Biochemist: The target is a histidine-containing phosphotransfer protein from Salix: MASTPLRQQLSIMRQSLFDEGIQDHEQVSYLETLENEDDPDFIENVFTLFLRDSTRYIDSIEKAFETSPVDYPIMERMMYGLKGSSASIGASKINVETNTLRNFFHDGDMESKASLQKLNAEHANFKEKLVVYVGVILSL

The starting design is a 63-residue minibinder: NAEKIYLKYILFTVNGYIEKDGDKEEVIEYIEVIIEEVEDDEELSEDEKEIIKEFLEYVKEQL

Co-folded model of the target and the binder:
């Protein structure tokens, strides 16, 4: 078929996300069962929503952390959004680091800052890969 | 159909919390974040926003 190389590329990229521990295979497989003839674009739309929303959550967390005094209520609220959305799409590294930040942001500035930097790095890495993955889906 | 995808994804997320014996407070807080996102989503019609928000408030009440 004309799209066979793209489907092979998609399969390789999908597997690499699992192999690198960036996404959880079981959770992603479960999410994928929701895509069908009635909702043929479900995965691309959900991943696109996650890219938009997770970027907003992290930007809000960073801004709240830079506020004087720190806006802990906004940080916490955005972390709930990120935790829920990352769990749903199996973004394992982001989900774990969101929980780590949640544990530290009440207690101290140094550990909170380090945790936020790591969360931002994990999100940037996933975003880079997921944008390409969605781009391949859109090319089919 | 943005409304359908939102509802399906949100239900998937909430059910995942329930199935894993997730913290009830965390589910409620997640839903509250989503209600705010829906209200601010310029790609949703006012009718779509209202339907999604009413459903999410109902889900919150069931927790």
């Amino acid at each position: 078929m004309a799209s066979t190389p793209l489907r092979q590329q998609l399969s390789i990229m999908r597997q690499s996300l699992f192999d690198e521990g960036i996404q959880d295979h079981e959770q992603v497989s479960y999410l994928e069962t929701l895509e069908n003839e009635d909702d043929p674009d479900f995965i691309e739309n959900v991943f696109t929503l996650f890219l938009r929303d997770s970027t907003r959550y992290i930007d809000s967390i960073e801004k709240a952390f830079e506020t004087s005094p720190v806006d802990y209520p906004i940080m916490e609220r955005m972390m709930y959004g990120l935790k829920g959305s990352s769990a749903s799409i199996g973004a394992s590294k982001i989900n774990v680091e969101t929980n780590t930040l949640r544990n530290f942001f009440h207690d101290g500035d140094m550990e909170s800052k380090a945790s936020l930097q790591k969360l931002n790095a994990e999100h940037a890495n996933f975003k880079e890969k997921l944008v390409v993955y969605v781009g391949v889906i859109l090319s089919l | 159909n943005a409304e359908k995808i939102y509802l399906k994804y949100i239900l998937f997320t909430v059910n995942g919390y329930i199935e894993k014996d997730g913290d009830k407070e965390e589910v409620i807080e997640y839903i509250e974040v989503i209600i705010e996102e829906v209200e601010d989503d310029e790609e949703l019609s006012e009718d779509e926003k209202e339907i999604i928000k009413e459903f999410l408030e109902y889900v919150k009440e069931q927790l």

How does it sit?

Structural biologist: The structures and outcomes here are all computed predictions, untested by experiment. The binder lays two helices against the target. On the first, Ile5, Tyr6, Tyr9 and Phe12 cover a hydrophobic stretch that includes target Leu34, Phe42, Val46 and Leu49. The second crosses target Gly81 and Gly84, with acidic side chains reaching target Arg56, Arg77 and Lys83. This design is our template until a candidate improves on it.

Biochemist: What happens to binding when binder Thr13 changes to Gln?

Structural biologist: It likely goes down, so the template stays. In the first helix, Thr13 rests against target Gly84 and Ser88 and hydrogen-bonds to the serine. Glutamine keeps neither partner, which suggests that its polar group reaches too far for this close approach.

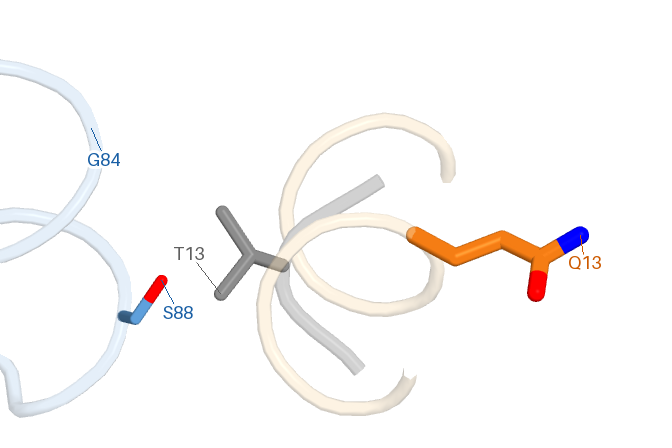
Thr13 to Gln, with the old side chain gray, the new one orange, and target Gly84 and Ser88 blue. Throughout, dashed lines are the polar contacts of just the one model drawn; the text follows the consensus of the predictions, so the two can differ.

Biochemist: How would you characterise the impact of Phe12 to Trp on the bound state?

Structural biologist: It is predicted to be destabilised, so Phe12 remains. Either ring lies against target Tyr30, Leu31, Leu34 and Ser88, and tryptophan adds a hydrogen bond to the Ser88 backbone. However, binder Lys4, Lys8 and Tyr9 lose contacts, so the larger ring may unsettle the first helix.

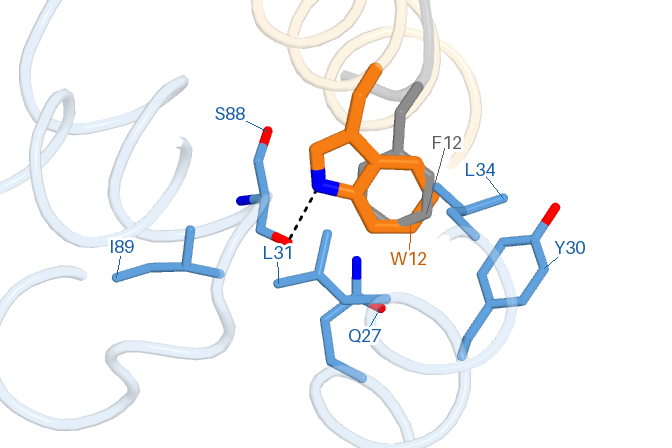
Phe12 to Trp among target Tyr30, Leu31, Leu34 and Ser88.

Biochemist: Is Glu32 to Tyr, in the second helix, an upgrade?

Structural biologist: No, more of a predicted sidegrade, and it is not kept. A salt bridge to target Arg77 gives way to a glancing touch, so that bridge seems dispensable.

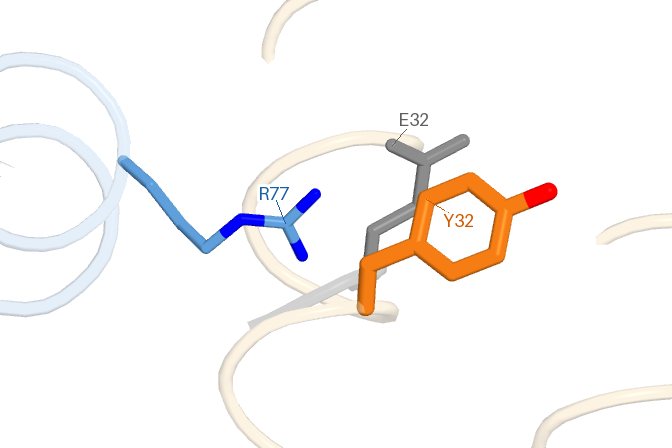
Glu32 to Tyr beside target Arg77.

Biochemist: Is Asp40 to Glu favourable or unfavourable for binding?

Structural biologist: Neither; it looks neutral in the model, and the template stands. At the end of the second helix, Asp40 only grazes target Arg56, and glutamate finds no lasting partner. There is apparently little to lose here.

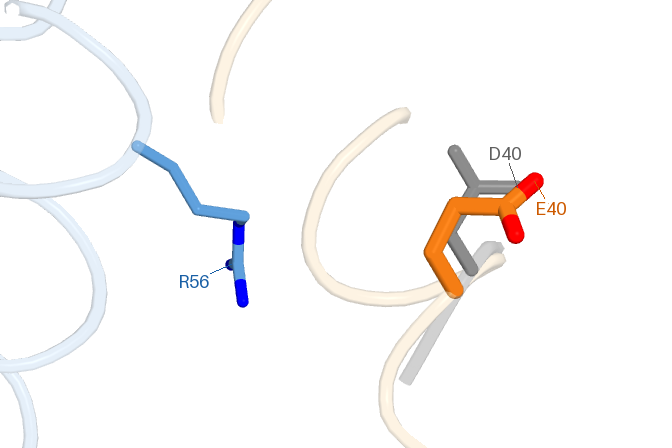
Asp40 to Glu near target Arg56.

Biochemist: Does binder Tyr30 to Phe make the association less stable?

Structural biologist: No, predicted stability is about the same, so the template is unchanged. Both rings cover target Gly81 and Gly84, whose lack of side chains lets an aromatic group approach the helix closely. The hydroxyl seems unnecessary, although binder Tyr9 loses its contacts with target Ser85 and Ile89.

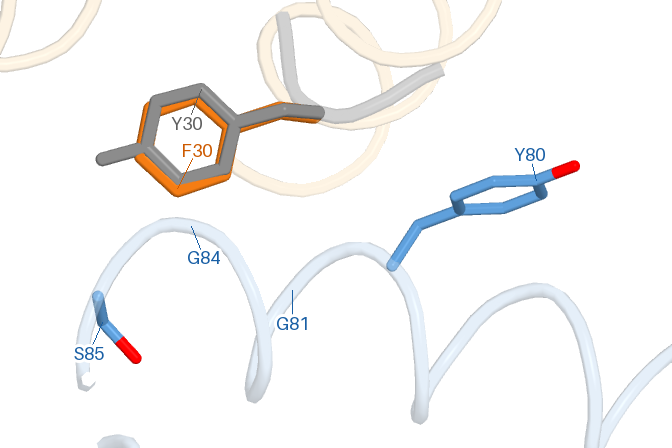
Binder Tyr30 to Phe with target Tyr80, Gly81, Gly84 and Ser85.

Biochemist: What happens to binding in the Glu37 to Asp candidate?

Structural biologist: It is predicted to go up, and this becomes the template. The shorter second-helix acid keeps the salt bridge to target Arg56 and the contact with Tyr57, while adding a hydrogen bond to that tyrosine. It also touches target Asp53, whose like charge is nearby in both versions. A better polar fit plausibly outweighs that repulsion.

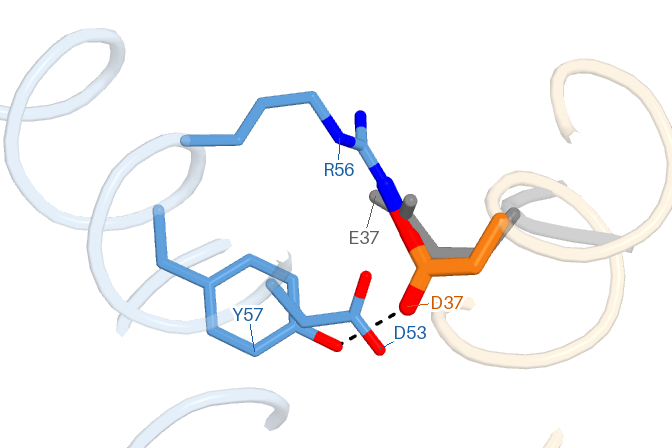
Glu37 to Asp with target Asp53, Arg56 and Tyr57.

Biochemist: How does Thr13 to Lys affect the bound state?

Structural biologist: The modelled complex is destabilised, so Thr13 stays. Lysine still touches target Ser88 but loses the hydrogen bond to it, and binder Tyr9 slips from target Phe42 and Ser88. Together with glutamine, this suggests that long side chains fit poorly here.

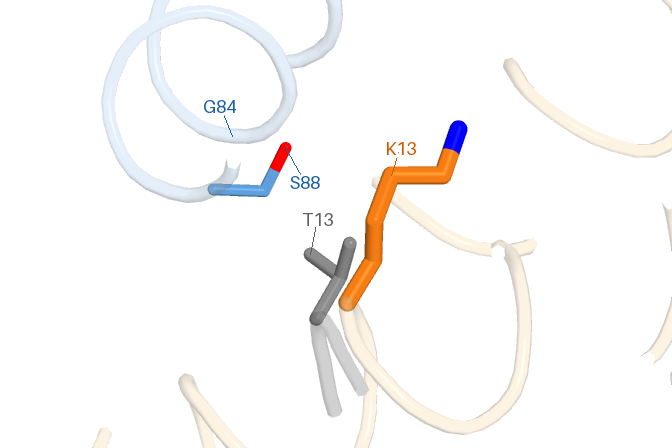
Thr13 to Lys beside target Gly84 and Ser88.

Biochemist: Is Glu29 to Asp, together with Asp41 to Val, an upgrade?

Structural biologist: No, a large predicted downgrade, and both are dropped. Position 29 still leans on target Tyr80. In the binder's loop, valine cannot replace the salt bridge from Asp41 to target Arg52, and binder Tyr6 loses its hydrogen bond to that arginine too. Binder Glu43 picks up a bridge instead. Disruption around Arg52 is a plausible cause, but neither mutation is isolated.

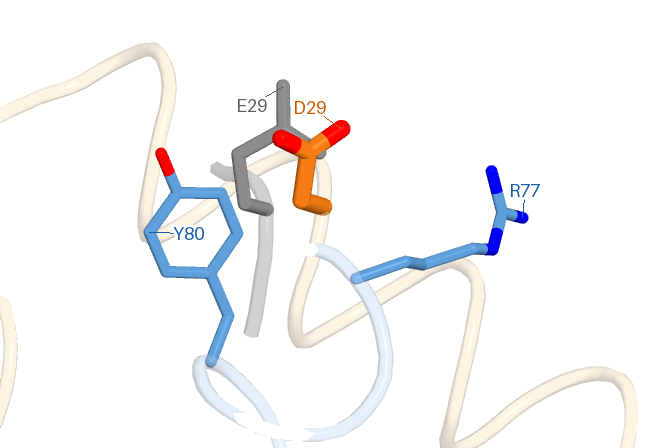
Glu29 to Asp with target Arg77 and Tyr80.

Biochemist: Would you call Asp37 to Tyr favourable or unfavourable?

Structural biologist: Unfavourable, by prediction, so Asp37 is retained. The ring lies against target Asp53, Arg56 and Tyr57, but the salt bridge and hydrogen bond disappear. Removing the like-charge pairing apparently does not repay those losses.

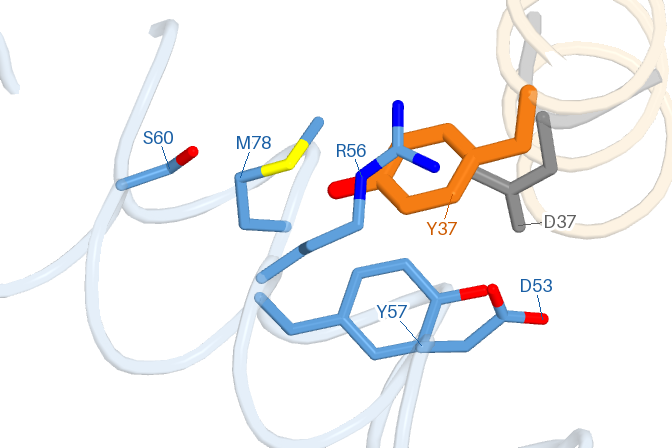
Asp37 to Tyr among target Asp53, Arg56, Tyr57, Ser60 and Met78.

Biochemist: Does Tyr6 to Glu make the association less stable?

Structural biologist: Yes, far less stable in the model, and Tyr6 stays. This first-helix tyrosine both covers target Leu49 and hydrogen-bonds to Arg52. Glutamate makes a salt bridge to the arginine but leaves the leucine, which binder Tyr9 now touches while losing target Phe42 and Ser88. Charge pairing seems a poor substitute for the ring.

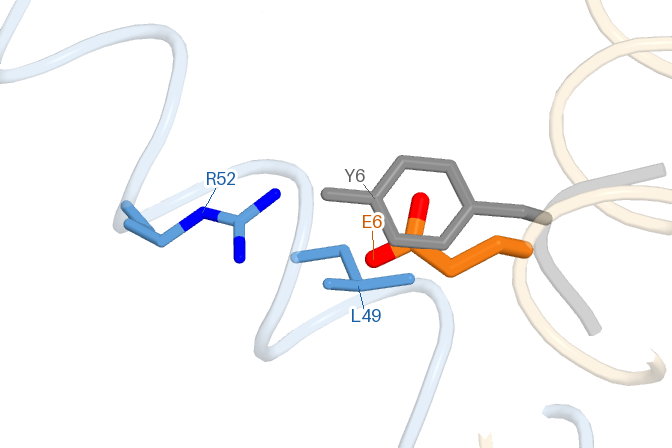
Tyr6 to Glu beside target Leu49 and Arg52.

Biochemist: What happens to binding when the binder combines Tyr30 to Phe with Glu32 to Leu?

Structural biologist: It is expected to rise, and both mutations enter the template. Phe30 still covers target Gly84, while Leu32 gives up the bridge to target Arg77 without finding another partner. These contacts do not explain the gain. Phe30 alone looks neutral on the earlier template, but Leu32 never appears alone, so the credit belongs to the pair.

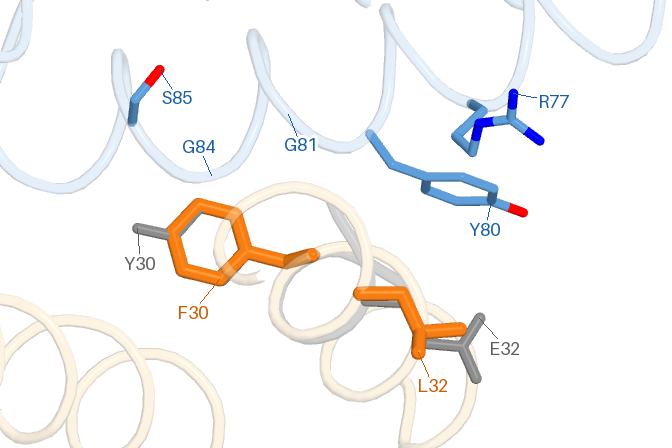
Binder Tyr30 to Phe and Glu32 to Leu, with target Arg77, Tyr80, Gly81, Gly84 and Ser85.

Biochemist: How would you describe the effect of Glu29 to Gln on the bound state?

Structural biologist: It is essentially unaltered in the prediction, so Glu29 remains. Acid and amide both rest against target Tyr80, suggesting that this contact does not need a charge.

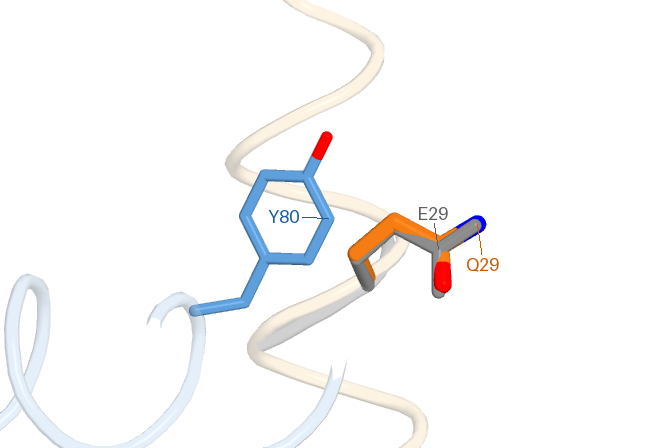
Glu29 to Gln beside target Tyr80.

Biochemist: Is Tyr9 to Thr an upgrade?

Structural biologist: No, a predicted downgrade, and it is set aside. Tyr9 reaches from the first helix to target Phe42 and Val46, which threonine only brushes. Binder Thr13 also loses its hydrogen bond to target Ser88. The small side chain probably leaves this hydrophobic patch underfilled.

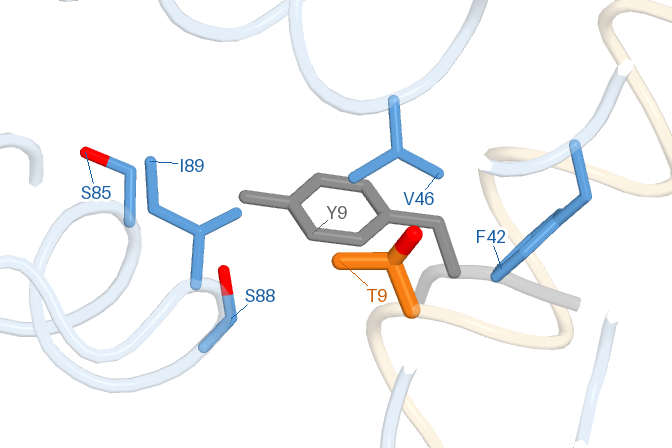
Tyr9 to Thr among target Phe42, Val46, Ser85, Ser88 and Ile89.

Biochemist: Is Lys8 to Tyr favourable or unfavourable for binding?

Structural biologist: Neither; the computed effect is about neutral, and Lys8 stays. Lysine forms a salt bridge with target Asp39 and a hydrogen bond to the Leu34 backbone. Tyrosine instead hydrogen-bonds to target Gln27 and the Ser88 backbone, and spreads onto target Tyr30 and Leu31. Nearby, binder Ile5 gains contacts while Tyr9 and Phe12 lose some, so the exchanges may cancel.

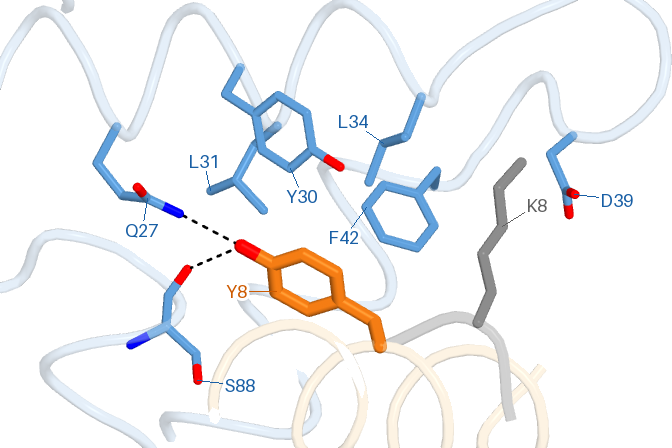
Lys8 to Tyr with target Gln27, Tyr30, Leu31, Leu34, Asp39, Phe42 and Ser88.

Biochemist: Does Ala2 to Lys make the association less stable?

Structural biologist: No, the modelled association becomes more stable, and this candidate is the new template. Ala2, at the start of the first helix, has no regular partner. Lysine sits near the like charge of target Arg52, which does not explain a gain. Binder Tyr9 trades target Phe42 for Ser88, and binder Glu26 settles against target Lys83, so the effect may be indirect.

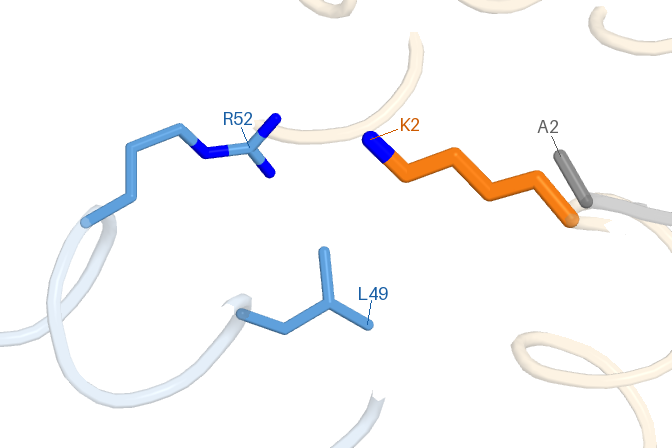
Ala2 to Lys near target Leu49 and Arg52.

Biochemist: What happens to binding with Val33 to Glu?

Structural biologist: It is predicted to fall sharply, so Val33 stays. This second-helix valine nestles among target Tyr57, Arg77 and Gly81. Glutamate forms a salt bridge to Arg77, but binder Glu36 loses its own. The new acid probably competes with its neighbour and pays for shedding water in a snug site.

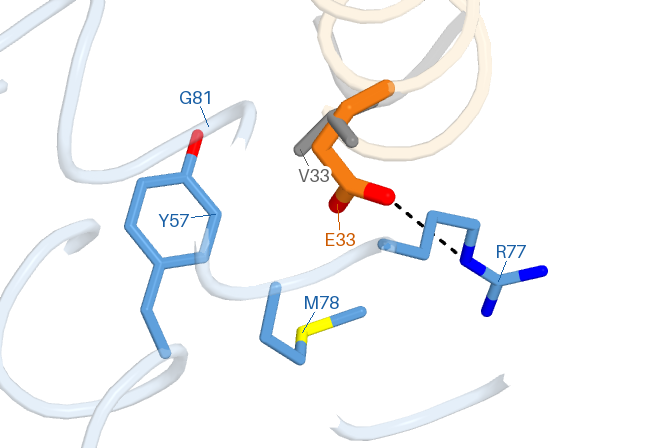
Val33 to Glu among target Tyr57, Arg77, Met78 and Gly81.

Biochemist: Which design comes out best overall?

Structural biologist: The one carrying Glu37 to Asp, Tyr30 to Phe, Glu32 to Leu and Ala2 to Lys. It is predicted to be far better than the start, with a confidently modelled interface.

Its sequence is: NKEKIYLKYILFTVNGYIEKDGDKEEVIEFILVIIEDVEDDEELSEDEKEIIKEFLEYVKEQL

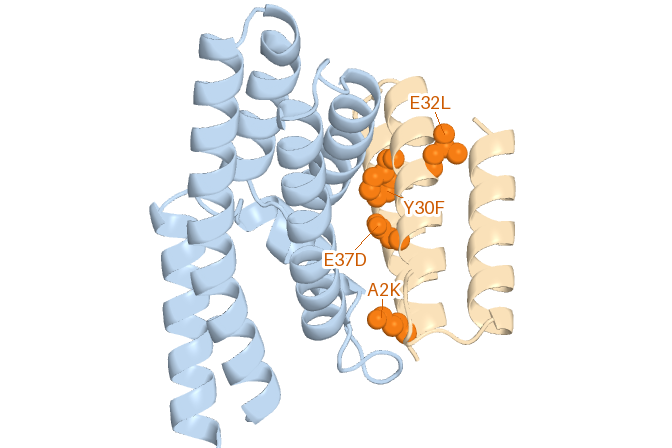
The whole final complex, with the target pale blue, the binder pale orange, and side chains that differ from the start as orange spheres.

Biochemist: What does this target want from a binder?

Structural biologist: On the first helix, the predictions favour aromatic rings over the target's hydrophobic stretch: Tyr6 at target Leu49 and Arg52, Tyr9 at target Val46, and Phe12 at target Leu31 and Leu34. Beside them, short, polar Thr13 suits target Ser88.

On the second helix, they favour a ring at 30 over target Gly84, compact nonpolar Val33, and a short acid at 37 for target Arg56 and Tyr57. Binder Asp41 is worth keeping near target Arg52, though its role is not isolated. Lys2 and the Phe30–Leu32 pair are favoured for unclear reasons, while binder positions 8, 29 and 40 tolerate some change.

The predictions disfavour long side chains at 13, tryptophan at 12, shrinking Tyr9, tyrosine at 37, and glutamate at 6 or 33, where a new salt bridge comes with much weaker modelled binding.